# Fitting a nanobody to a Synechococcus sulfotransferase domain

Let us begin with a methionine. It sat on a helix of our target, a sulfotransferase domain-containing protein from an unclassified Synechococcus, and side chains from both CDR1 and CDR2 of a nanobody gathered around it. Nothing here was measured: every structure and every effect on binding was a model's prediction.

The target: MMQKTTLPKVFVIGHHKIATRSIHQLFKVDGYKSIHWKGGRIAETMLKNMRMSQPLLKGIESACVYSDMEYLHDDGEFFYGHRLFPILDLQYPGSIFIFNTRNLDSWIKSQLAHKSKKSGLYVRRIRKGLKTIYPGRKIKNRDVIKMWRRTWQQHEDEVNRYFSGKSNLLRVNIESVESKKQLISSLRTFGYELTSDDLPYVGATPKKRKISSRHGKSAD

The starting nanobody: QVQLQESGGGLVQAGGSLRLSCAASGFTFSSYIMGWYRQAPGKEREFVAWIYDPRYIYYADSVKGRFTISRDNAKNTVYLQMNSLKPEDTAVYYCARDPFLAIFDITYWGQGTQVTVSS

Computed backbone of the complex, before any changes:
């Protein structure tokens, strides 16, 4: 099997901690060139290209599948490359977008529990960044949770609005066996010869093991 | 220090036009996405448009075809040309830096300028 230049690119545009690694592995095990996070380098490349008025994926266009395209800096600067999905659709015609979702409350719990050996708790890094932006404000976890809920809804609204009437969005609720099977079936209709019938189990990695050096990316 | 100052709001009849301006200072203007949001009374602030350069523009569906965002990097200014205005466009319009890329909300906001569209 080989990746042909006529296969549509695939962009995973849901938030991290929503099985982006499982979706990446779905393609990778069948030999498709899939890139996932790369320590923030996917997002960093996209930001640099945008600032140079170049196509977003210049230098990494050889991949078929792109997931976890985000980057968080400790000073509160953050690049959500997946939010540029309208530009990706324009620059890479015929691309397919996967909008991966899960229960919001469960996602918030996952975000609060998320930590890495090097950086500690993700929520603490976010509070630290927010204090830089809003000096003199006491930023509590409750404030971060409120902002996460707002960002979640805003992104979902934008995705729904943009893809209304379009045929290149595939939705998956990663907590639904049937939704995951439907995703794989739909991907096959676009020419991806996937041998798996399901996504890997979400959250299977033990939290006591060596933690990745980044937010939710885990295994590199 | 980052500063954003909107101007150009006012009262206009339905079907009319207005042009908003946002003067920016305190950062390398050409390096950032600039955008517009609006907030009607009793509603959440909503996205309107953003621009990095002519290759990188995005509009909310509610304004597409009626509003045009543009920027002049030599003047550190971003503009919103609003045509075919409707009463539902009535809002305070806010200029913003990085409206899509900040982790929570737009990192920096202007003071806002009132746009009122009468029937």
């Amino acid at each position: 099997m080989m990746q042909k230049t006529t296969l549509p690119k695939v962009f995973v545009i849901g938030h991290h901690k929503i099985a982006t690694r499982s979706i990446h592995q779905l393609f990778k095990v069948d030999g498709y060139k899939s890139i996932h996070w790369k320590g923030g380098r996917i997002a960093e490349t996209m930001l640099k290209n945008m600032r140079m008025s170049q196509p977003l994926l210049k230098g990494i266009e050889s991949a078929c599948v792109y997931s976890d395209m985000e980057y968080l800096h400790d000073d509160g600067e953050f690049f959500y490359g997946h939010r540029l999905f309208p530009i990706l659709d324009l620059q890479y015609p015929g691309s397919i977008f996967i909008f991966n979702t899960r229960n919001l409350d469960s996602w918030i719990k996952s975000q609060l529990a998320h930590k890495s050996k090097k950086s500690g708790l993700y929520v603490r890094r976010i509070r630290k960044g927010l204090k830089t932006i809003y000096p003199g404000r006491k930023i509590k976890n409750r404030d971060v949770i409120k902002m996460w809920r707002r960002t979640w809804q805003q992104h979902e609204d934008e995705v729904n609005r943009y893809f209304s009437g379009k045929s290149n969005l595939l939705r998956v609720n990663i907590e639904s066996v049937e939704s995951k099977k439907q995703l794989i079936s739909s991907l096959r209709t676009f020419g991806y010869e996937l041998t798996s019938d399901d996504l890997p189990y979400v959250g299977a990695t033990p939290k006591k093991r060596k933690i990745s050096s980044r937010h939710g990316k885990s295994a590199d | 220090q980052v500063q954003l100052q909107e101007s150009g709001g006012g009262l206009v009849q339905a079907g009319g036009s207005l042009r908003l301006s946002c003067a920016a200072s305190g950062f390398t203007f050409s390096s950032y996405i600039m955008g517009w949001y609006r907030q009607a009374p009793g509603k959440e602030r909503e996205f309107v448009a953003w621009i990095y350069d002519p290759r990188y523009i995005y509009y909310a569906d509610s304004v597409k075809g009626r509003f045009t965002i543009s920027r002049d990097n030599a003047k550190n200014t971003v503009y919103l040309q609003m045509n075919s205005l409707k009463p539902e466009d009535t809002a305070v319009y806010y200029c913003a830096r990085d409206p899509f890329l900040a982790i929570f909300d737009i990192t920096y906001w202007g003071q806002g300028t009132q746009v009122t569209v009468s029937s």

Numbering ran sequentially along each chain, without an antibody scheme. Our methionine was target M50, touched by binder I33, Y52 and Y56. Nearby, binder W50 lay against target L84 and I87, while CDR3 reached target F78, F79, Y80 and R83. Each candidate was built on the best design so far, the working design, and compared with it.

## 1. S31K

Incorporating S31K in CDR1 was predicted to leave affinity about the same. Neither serine nor lysine held a steady contact with the target, so the added charge apparently found no partner. S31 stayed.

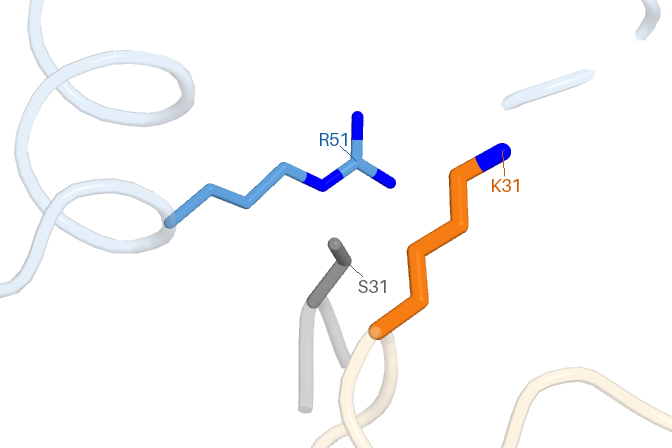
S31K near target R51, with the old side chain gray, the new one orange and target residues blue. These views use one predicted model apiece and draw its polar contacts as dashes; the discussion ignores those that don't recur across predictions.

## 2. D53N

With D53N in CDR2, modelled binding came out far stronger than for the working design. Asparagine kept the aspartate's hydrogen bond to target S53 and added one to the backbone of target M50. An amide can donate a hydrogen bond where a carboxylate cannot, which plausibly helped. The pose also shifted, bringing a salt bridge between binder D98 and target R83. D53N was carried forward.

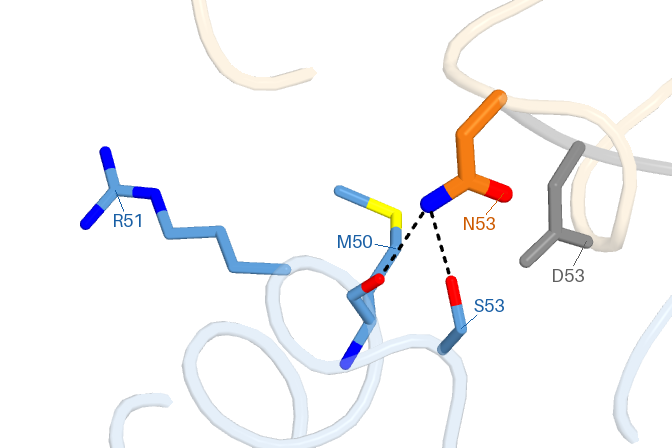
D53N with target M50, R51 and S53.

## 3. W50M

Introducing W50M in CDR2 sharply lowered predicted binding. Tryptophan had covered target L84 and I87, whereas methionine, in a shifted pose, reached only I87. A thin, flexible chain was probably a poor substitute for a broad ring on this hydrophobic patch. W50 stayed.

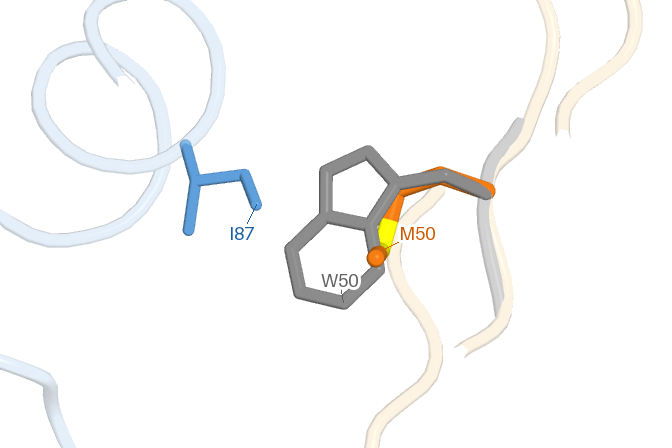
W50M with target I87, the old binder laid onto the new pose.

## 4. F100P

Set against the working design, F100P in CDR3 was predicted to be worse. Phenylalanine had rested on target F78 and F79; proline instead made a backbone hydrogen bond to target R83. The pose moved, and binder D98 lost its salt bridge. Lost packing or a stiffer loop could have been responsible, and the mutation was dropped.

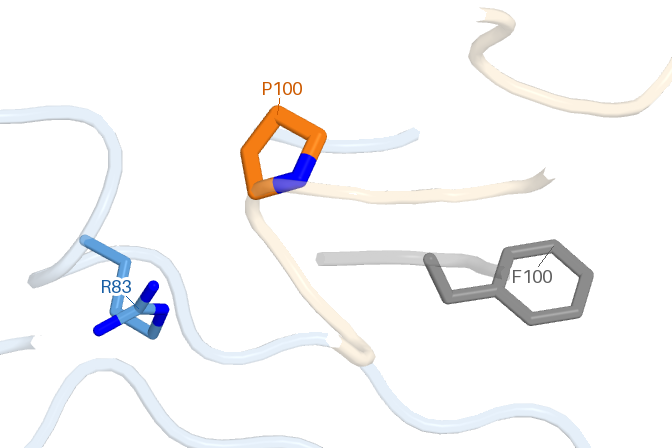
F100P with target R83, the old binder laid onto the new pose.

## 5. F100D and T107E

The computed outcome of F100D and T107E, both in CDR3, was a loss of binding. Aspartate traded packing on target F78 and F79 for contact with target Y80 and a salt bridge to target R83, while binder D98 lost its own bridge to that arginine. Position 107 only grazed the target before and after. Exchanging bridges may not have repaid the lost packing, though neither mutation was isolated. Both were dropped.

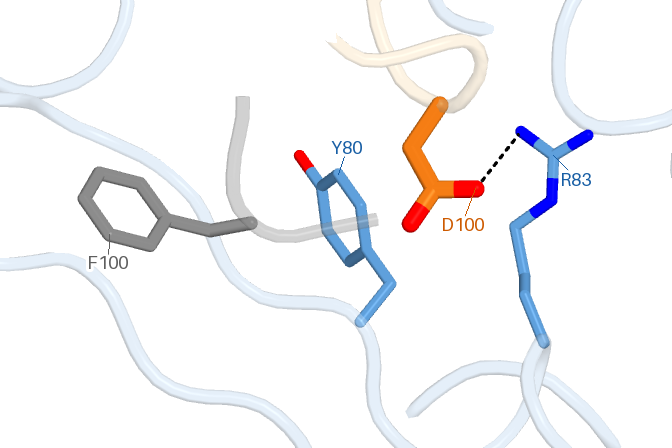
F100D with target Y80 and R83, the old binder laid onto the new pose.

## 6. N53F and I57K

Incorporating N53F and I57K in CDR2 greatly reduced predicted affinity. Phenylalanine leaned on target S53, but its ring could not replace the asparagine's hydrogen bonds to that residue and the target M50 backbone. Position 57 remained peripheral, brushing target L90 instead of I87. The missing bonds offered a likely explanation, although the lysine could have contributed. Neither mutation was kept.

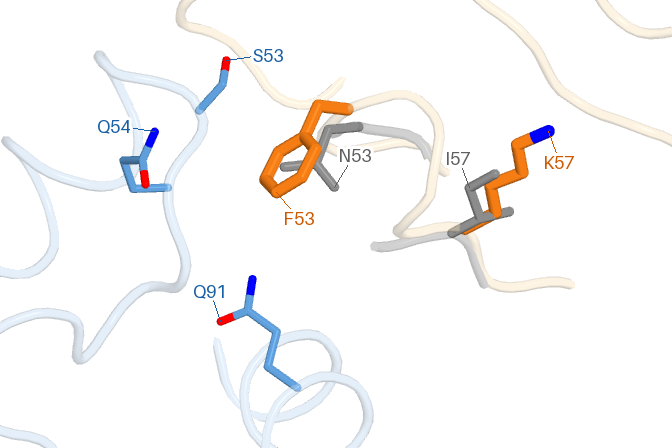
N53F and I57K with target S53, Q54 and Q91, the old binder laid onto the new pose.

## 7. Y56N and I103P

With Y56N in CDR2 and I103P in CDR3, modelled binding came out far weaker. The tyrosine had packed against target M50, L56 and I87, and hydrogen-bonded to target Q91 and the backbone of Q54 and L56. Binder I103 had made only glancing contacts. This candidate could not be placed reliably on the target, so there were no new contacts to interpret, and it was set aside.

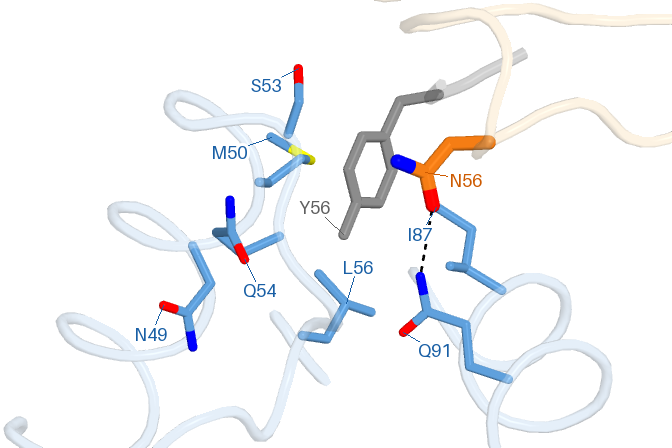
Y56N with target residues including M50, Q54, L56, I87 and Q91.

## 8. Y56K

Introducing Y56K alone lowered predicted binding steeply, again without a trustworthy pose. Here we could tie the loss to a single position. Lysine presumably could not reproduce the tyrosine's mix of ring packing and hydrogen bonding, and its charge would have suited target M50, L56 and I87 poorly. Y56 stayed.

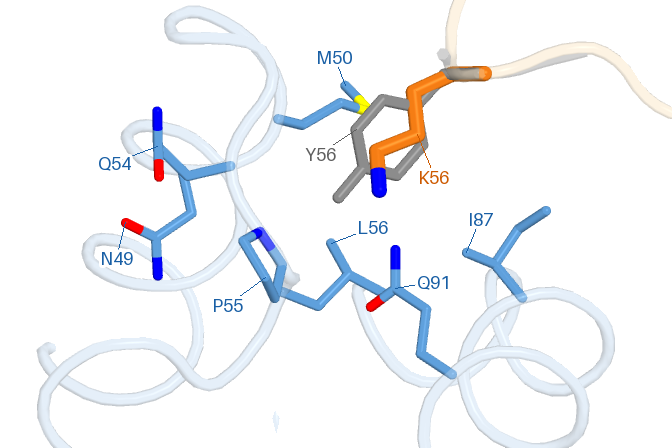
Y56K laid onto the earlier pose, with target residues including M50, L56 and I87.

## 9. Y52H and Y56N

Compared with the working design, the CDR2 pair Y52H and Y56N was predicted to be far worse. Both tyrosines had touched target M50, with binder Y52 also lying against target R51. Smaller, more polar replacements may have left that surface uncovered, but the pose was too uncertain to tell. Both tyrosines stayed.

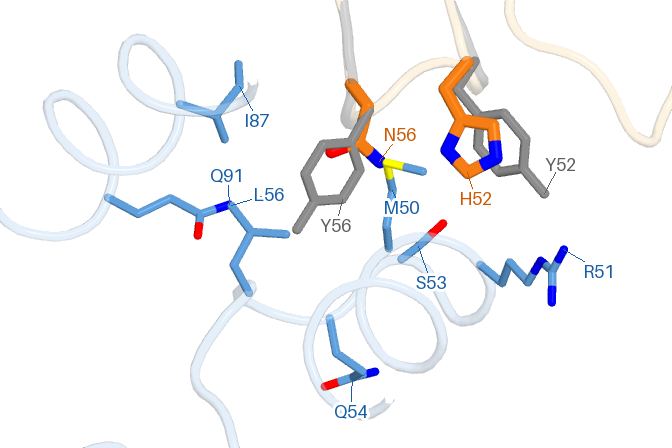
Y52H and Y56N laid onto the earlier pose, with target residues including M50, R51 and I87.

## 10. A102N

The predicted outcome of A102N in CDR3 was an improvement in binding. Alanine had simply rested against target F78 and Y80. Asparagine hydrogen-bonded to the backbone of target G76 and F78 and packed against E77, suggesting that this strand offered polar groups an amide could satisfy. The pose shifted too: binder D61, in the framework, gained a salt bridge to target K166, while binder D98 lost its bridge and binder N53 its bond to target S53. A102N joined the working design.

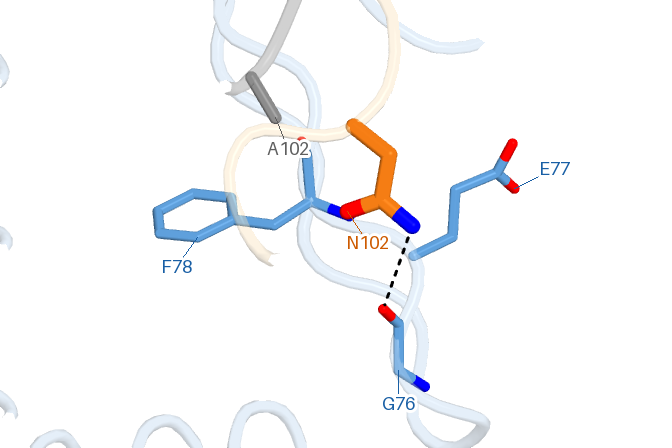
A102N with target G76, E77 and F78, the old binder laid onto the new pose.

## 11. Y56I

Incorporating Y56I reduced predicted affinity. Notice that isoleucine still packed against target M50, L56 and I87, but the hydrogen bonds to the backbone of target Q54 and L56 disappeared. Binder W50 also lost some packing. Hydrophobic contact seemed to be only part of the tyrosine's job, and Y56 stayed.

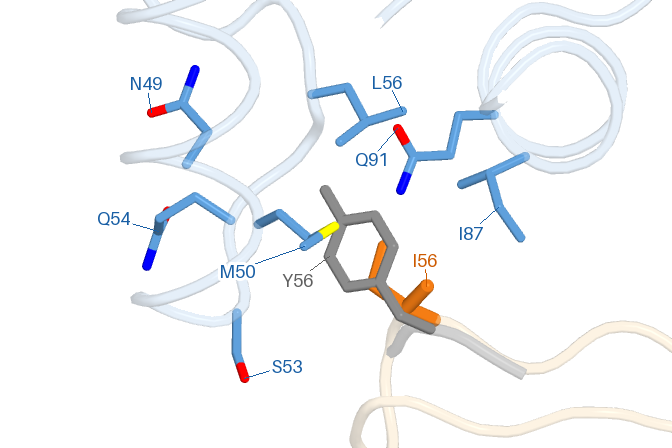
Y56I with target residues including M50, Q54, L56 and I87.

## 12. F100P

With F100P, now alongside N102, computed binding came out weaker than for the working design. In this setting phenylalanine had lain against target R83 and L84, whereas proline merely skimmed target F79. Binder N102 also lost its bond to the target F78 backbone, hinting that proline disturbed the neighboring loop. It was dropped again.

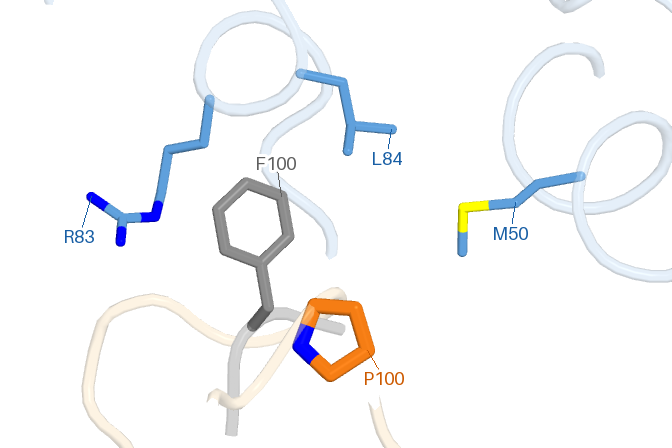
F100P with target M50, R83 and L84.

## 13. Y58G and D105E

Introducing Y58G in CDR2 and D105E in CDR3 greatly lowered predicted binding. Glycine retained none of the tyrosine's packing on target P86 and Y162, and the bridge from binder D61 to target K166 vanished. Glutamate settled more firmly on target I133 than aspartate had. Losing the ring seemed the likelier cause, but the effects were not separated. Neither mutation was kept.

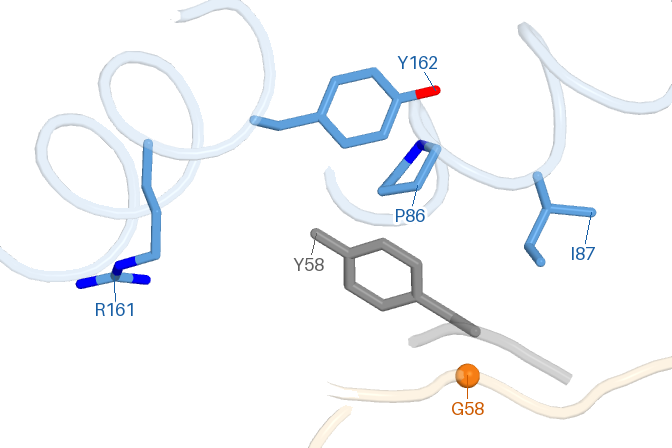
Y58G with target P86, I87, R161 and Y162.

## 14. F104M

Against the working design, F104M in CDR3 was computed to be worse. Phenylalanine had filled a largely hydrophobic pocket between the target's F78 strand and the helix bearing I126, L130 and I133. Methionine still touched those residues, but no longer target L72, G76, E77 or M147. It apparently filled the space less completely, and F104 stayed.

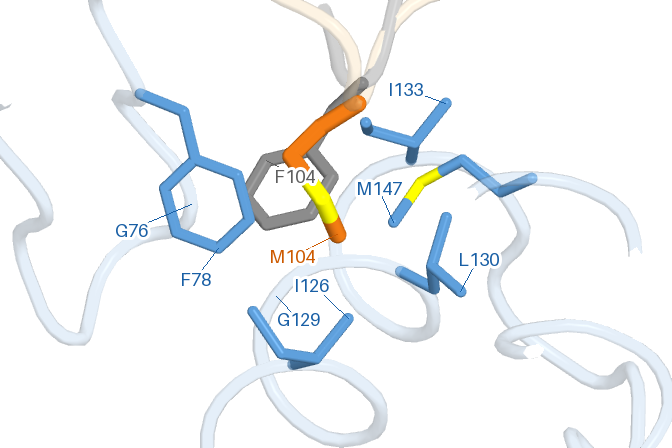
F104M with target residues including F78, I126, L130, I133 and M147.

## 15. Y52D

The modelled outcome of Y52D in CDR2 was a large loss of binding, and no dependable pose emerged. You might have expected aspartate to pair with target R51. But tyrosine had packed against both that arginine and target M50, and a short carboxylate probably could not replace its broad face. Y52 stayed.

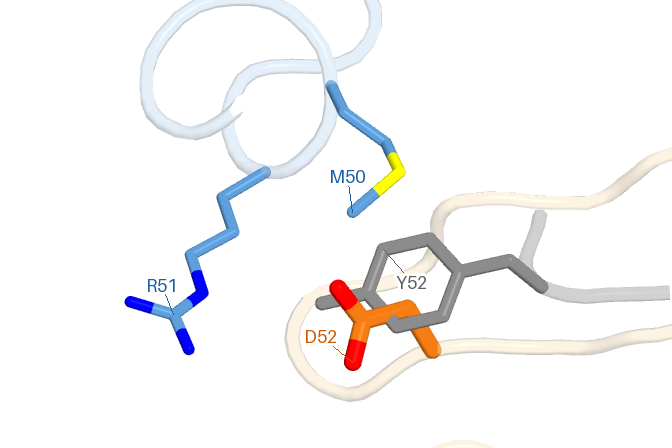
Y52D with target M50 and R51.

## 16. R55Q and F100P

Incorporating R55Q in CDR2 and F100P in CDR3 cut predicted affinity sharply. Arginine had hydrogen-bonded to the target S53 backbone and lain along target Q54 and P55; glutamine only packed against S53. Proline exchanged packing on target R83 and L84 for a backbone hydrogen bond to R83. Since proline alone had cost less, glutamine probably added to the damage. Both were dropped.

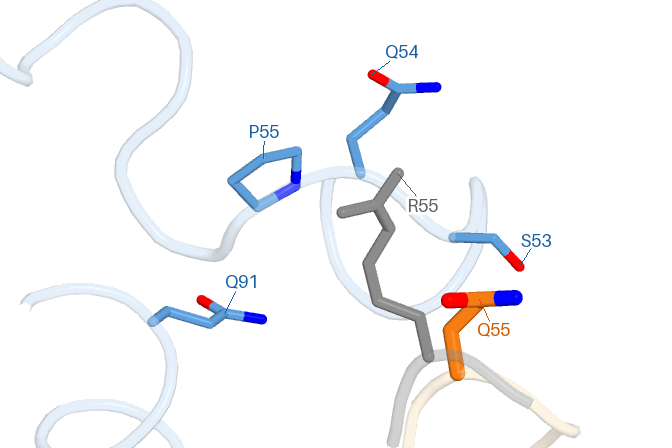
R55Q with target S53, Q54, P55 and Q91.

## 17. N53S and N102W

With N53S in CDR2 and N102W in CDR3, predicted binding came out weaker. Serine lost the bond to the target M50 backbone and scarcely reached target S53. Tryptophan kept contact with target E77 but lost the bonds to the backbone of G76 and F78. Each mutation removed an amide bonded to the target's main chain, so either could have mattered. Both asparagines stayed.

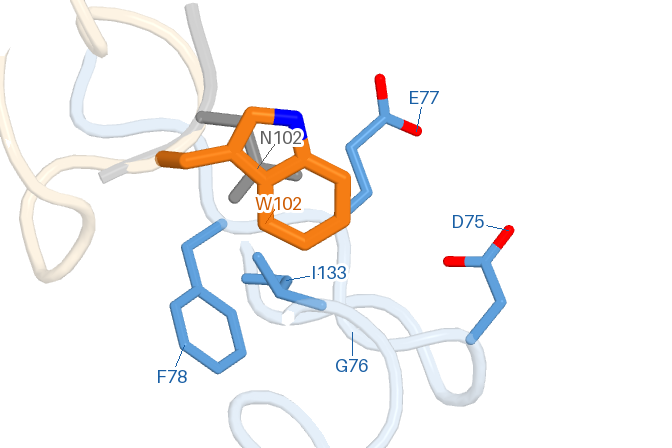
N102W with target D75, G76, E77, F78 and I133.

## 18. R55K and F100I

Introducing R55K in CDR2 and F100I in CDR3 raised predicted binding. Lysine packed against target S53 without the arginine's backbone bond, and isoleucine kept contact with target R83 but not L84. Those local changes did not explain the gain. Elsewhere, binder N53 regained its hydrogen bond to target S53 and binder Y56 packed against that serine, which may have helped. Neither mutation could be credited alone, and both were carried forward.

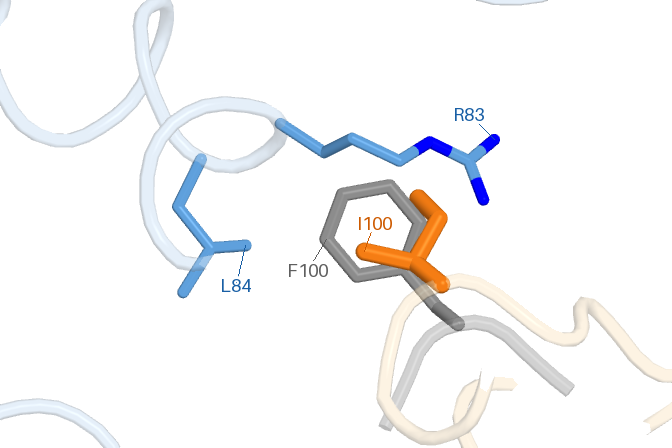
F100I with target R83 and L84.

## What this target asked of a binder

The best design overall carried D53N, R55K, F100I and A102N: QVQLQESGGGLVQAGGSLRLSCAASGFTFSSYIMGWYRQAPGKEREFVAWIYNPKYIYYADSVKGRFTISRDNAKNTVYLQMNSLKPEDTAVYYCARDPILNIFDITYWGQGTQVTVSS

Its interface was modelled with confidence, and it was predicted to bind far better than the start.

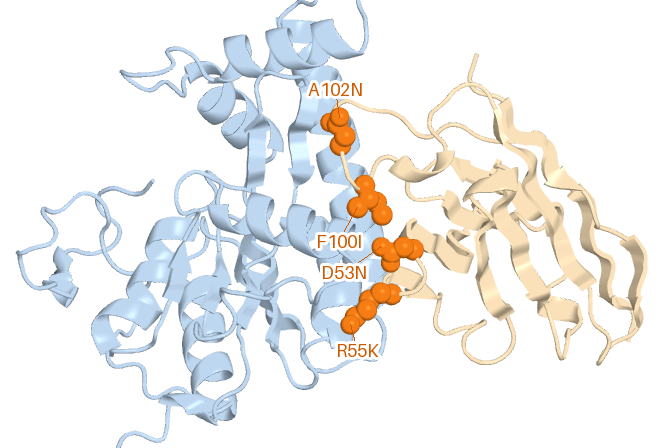
The whole final complex, with the target pale blue, the binder pale orange and side chains that differ from the start as orange spheres.

So what did the predictions favor? First, they favored aromatic side chains on the hydrophobic surfaces. Binder W50, Y52 and Y56 surrounded target M50, with Y56 supplying hydrogen bonds as well as packing. Binder F104 filled the pocket beside target F78, and binder Y58, on less direct evidence, was useful over target P86 and Y162.

Second, they favored asparagine at binder positions 53 and 102, where an amide could bond to the target's backbone at M50 and at G76 and F78. Binder position 100 did best with a sizeable hydrophobic side chain by target R83, and position 55 with a long basic one, isoleucine and lysine being preferred as a pair.

The predictions argued against proline at binder position 100, against charges in place of binder Y52 or Y56, and against slimmer hydrophobic substitutes for binder W50, Y56 or F104. Around our methionine, they rewarded a binder that covered the side chain with rings and met the backbone with a hydrogen bond.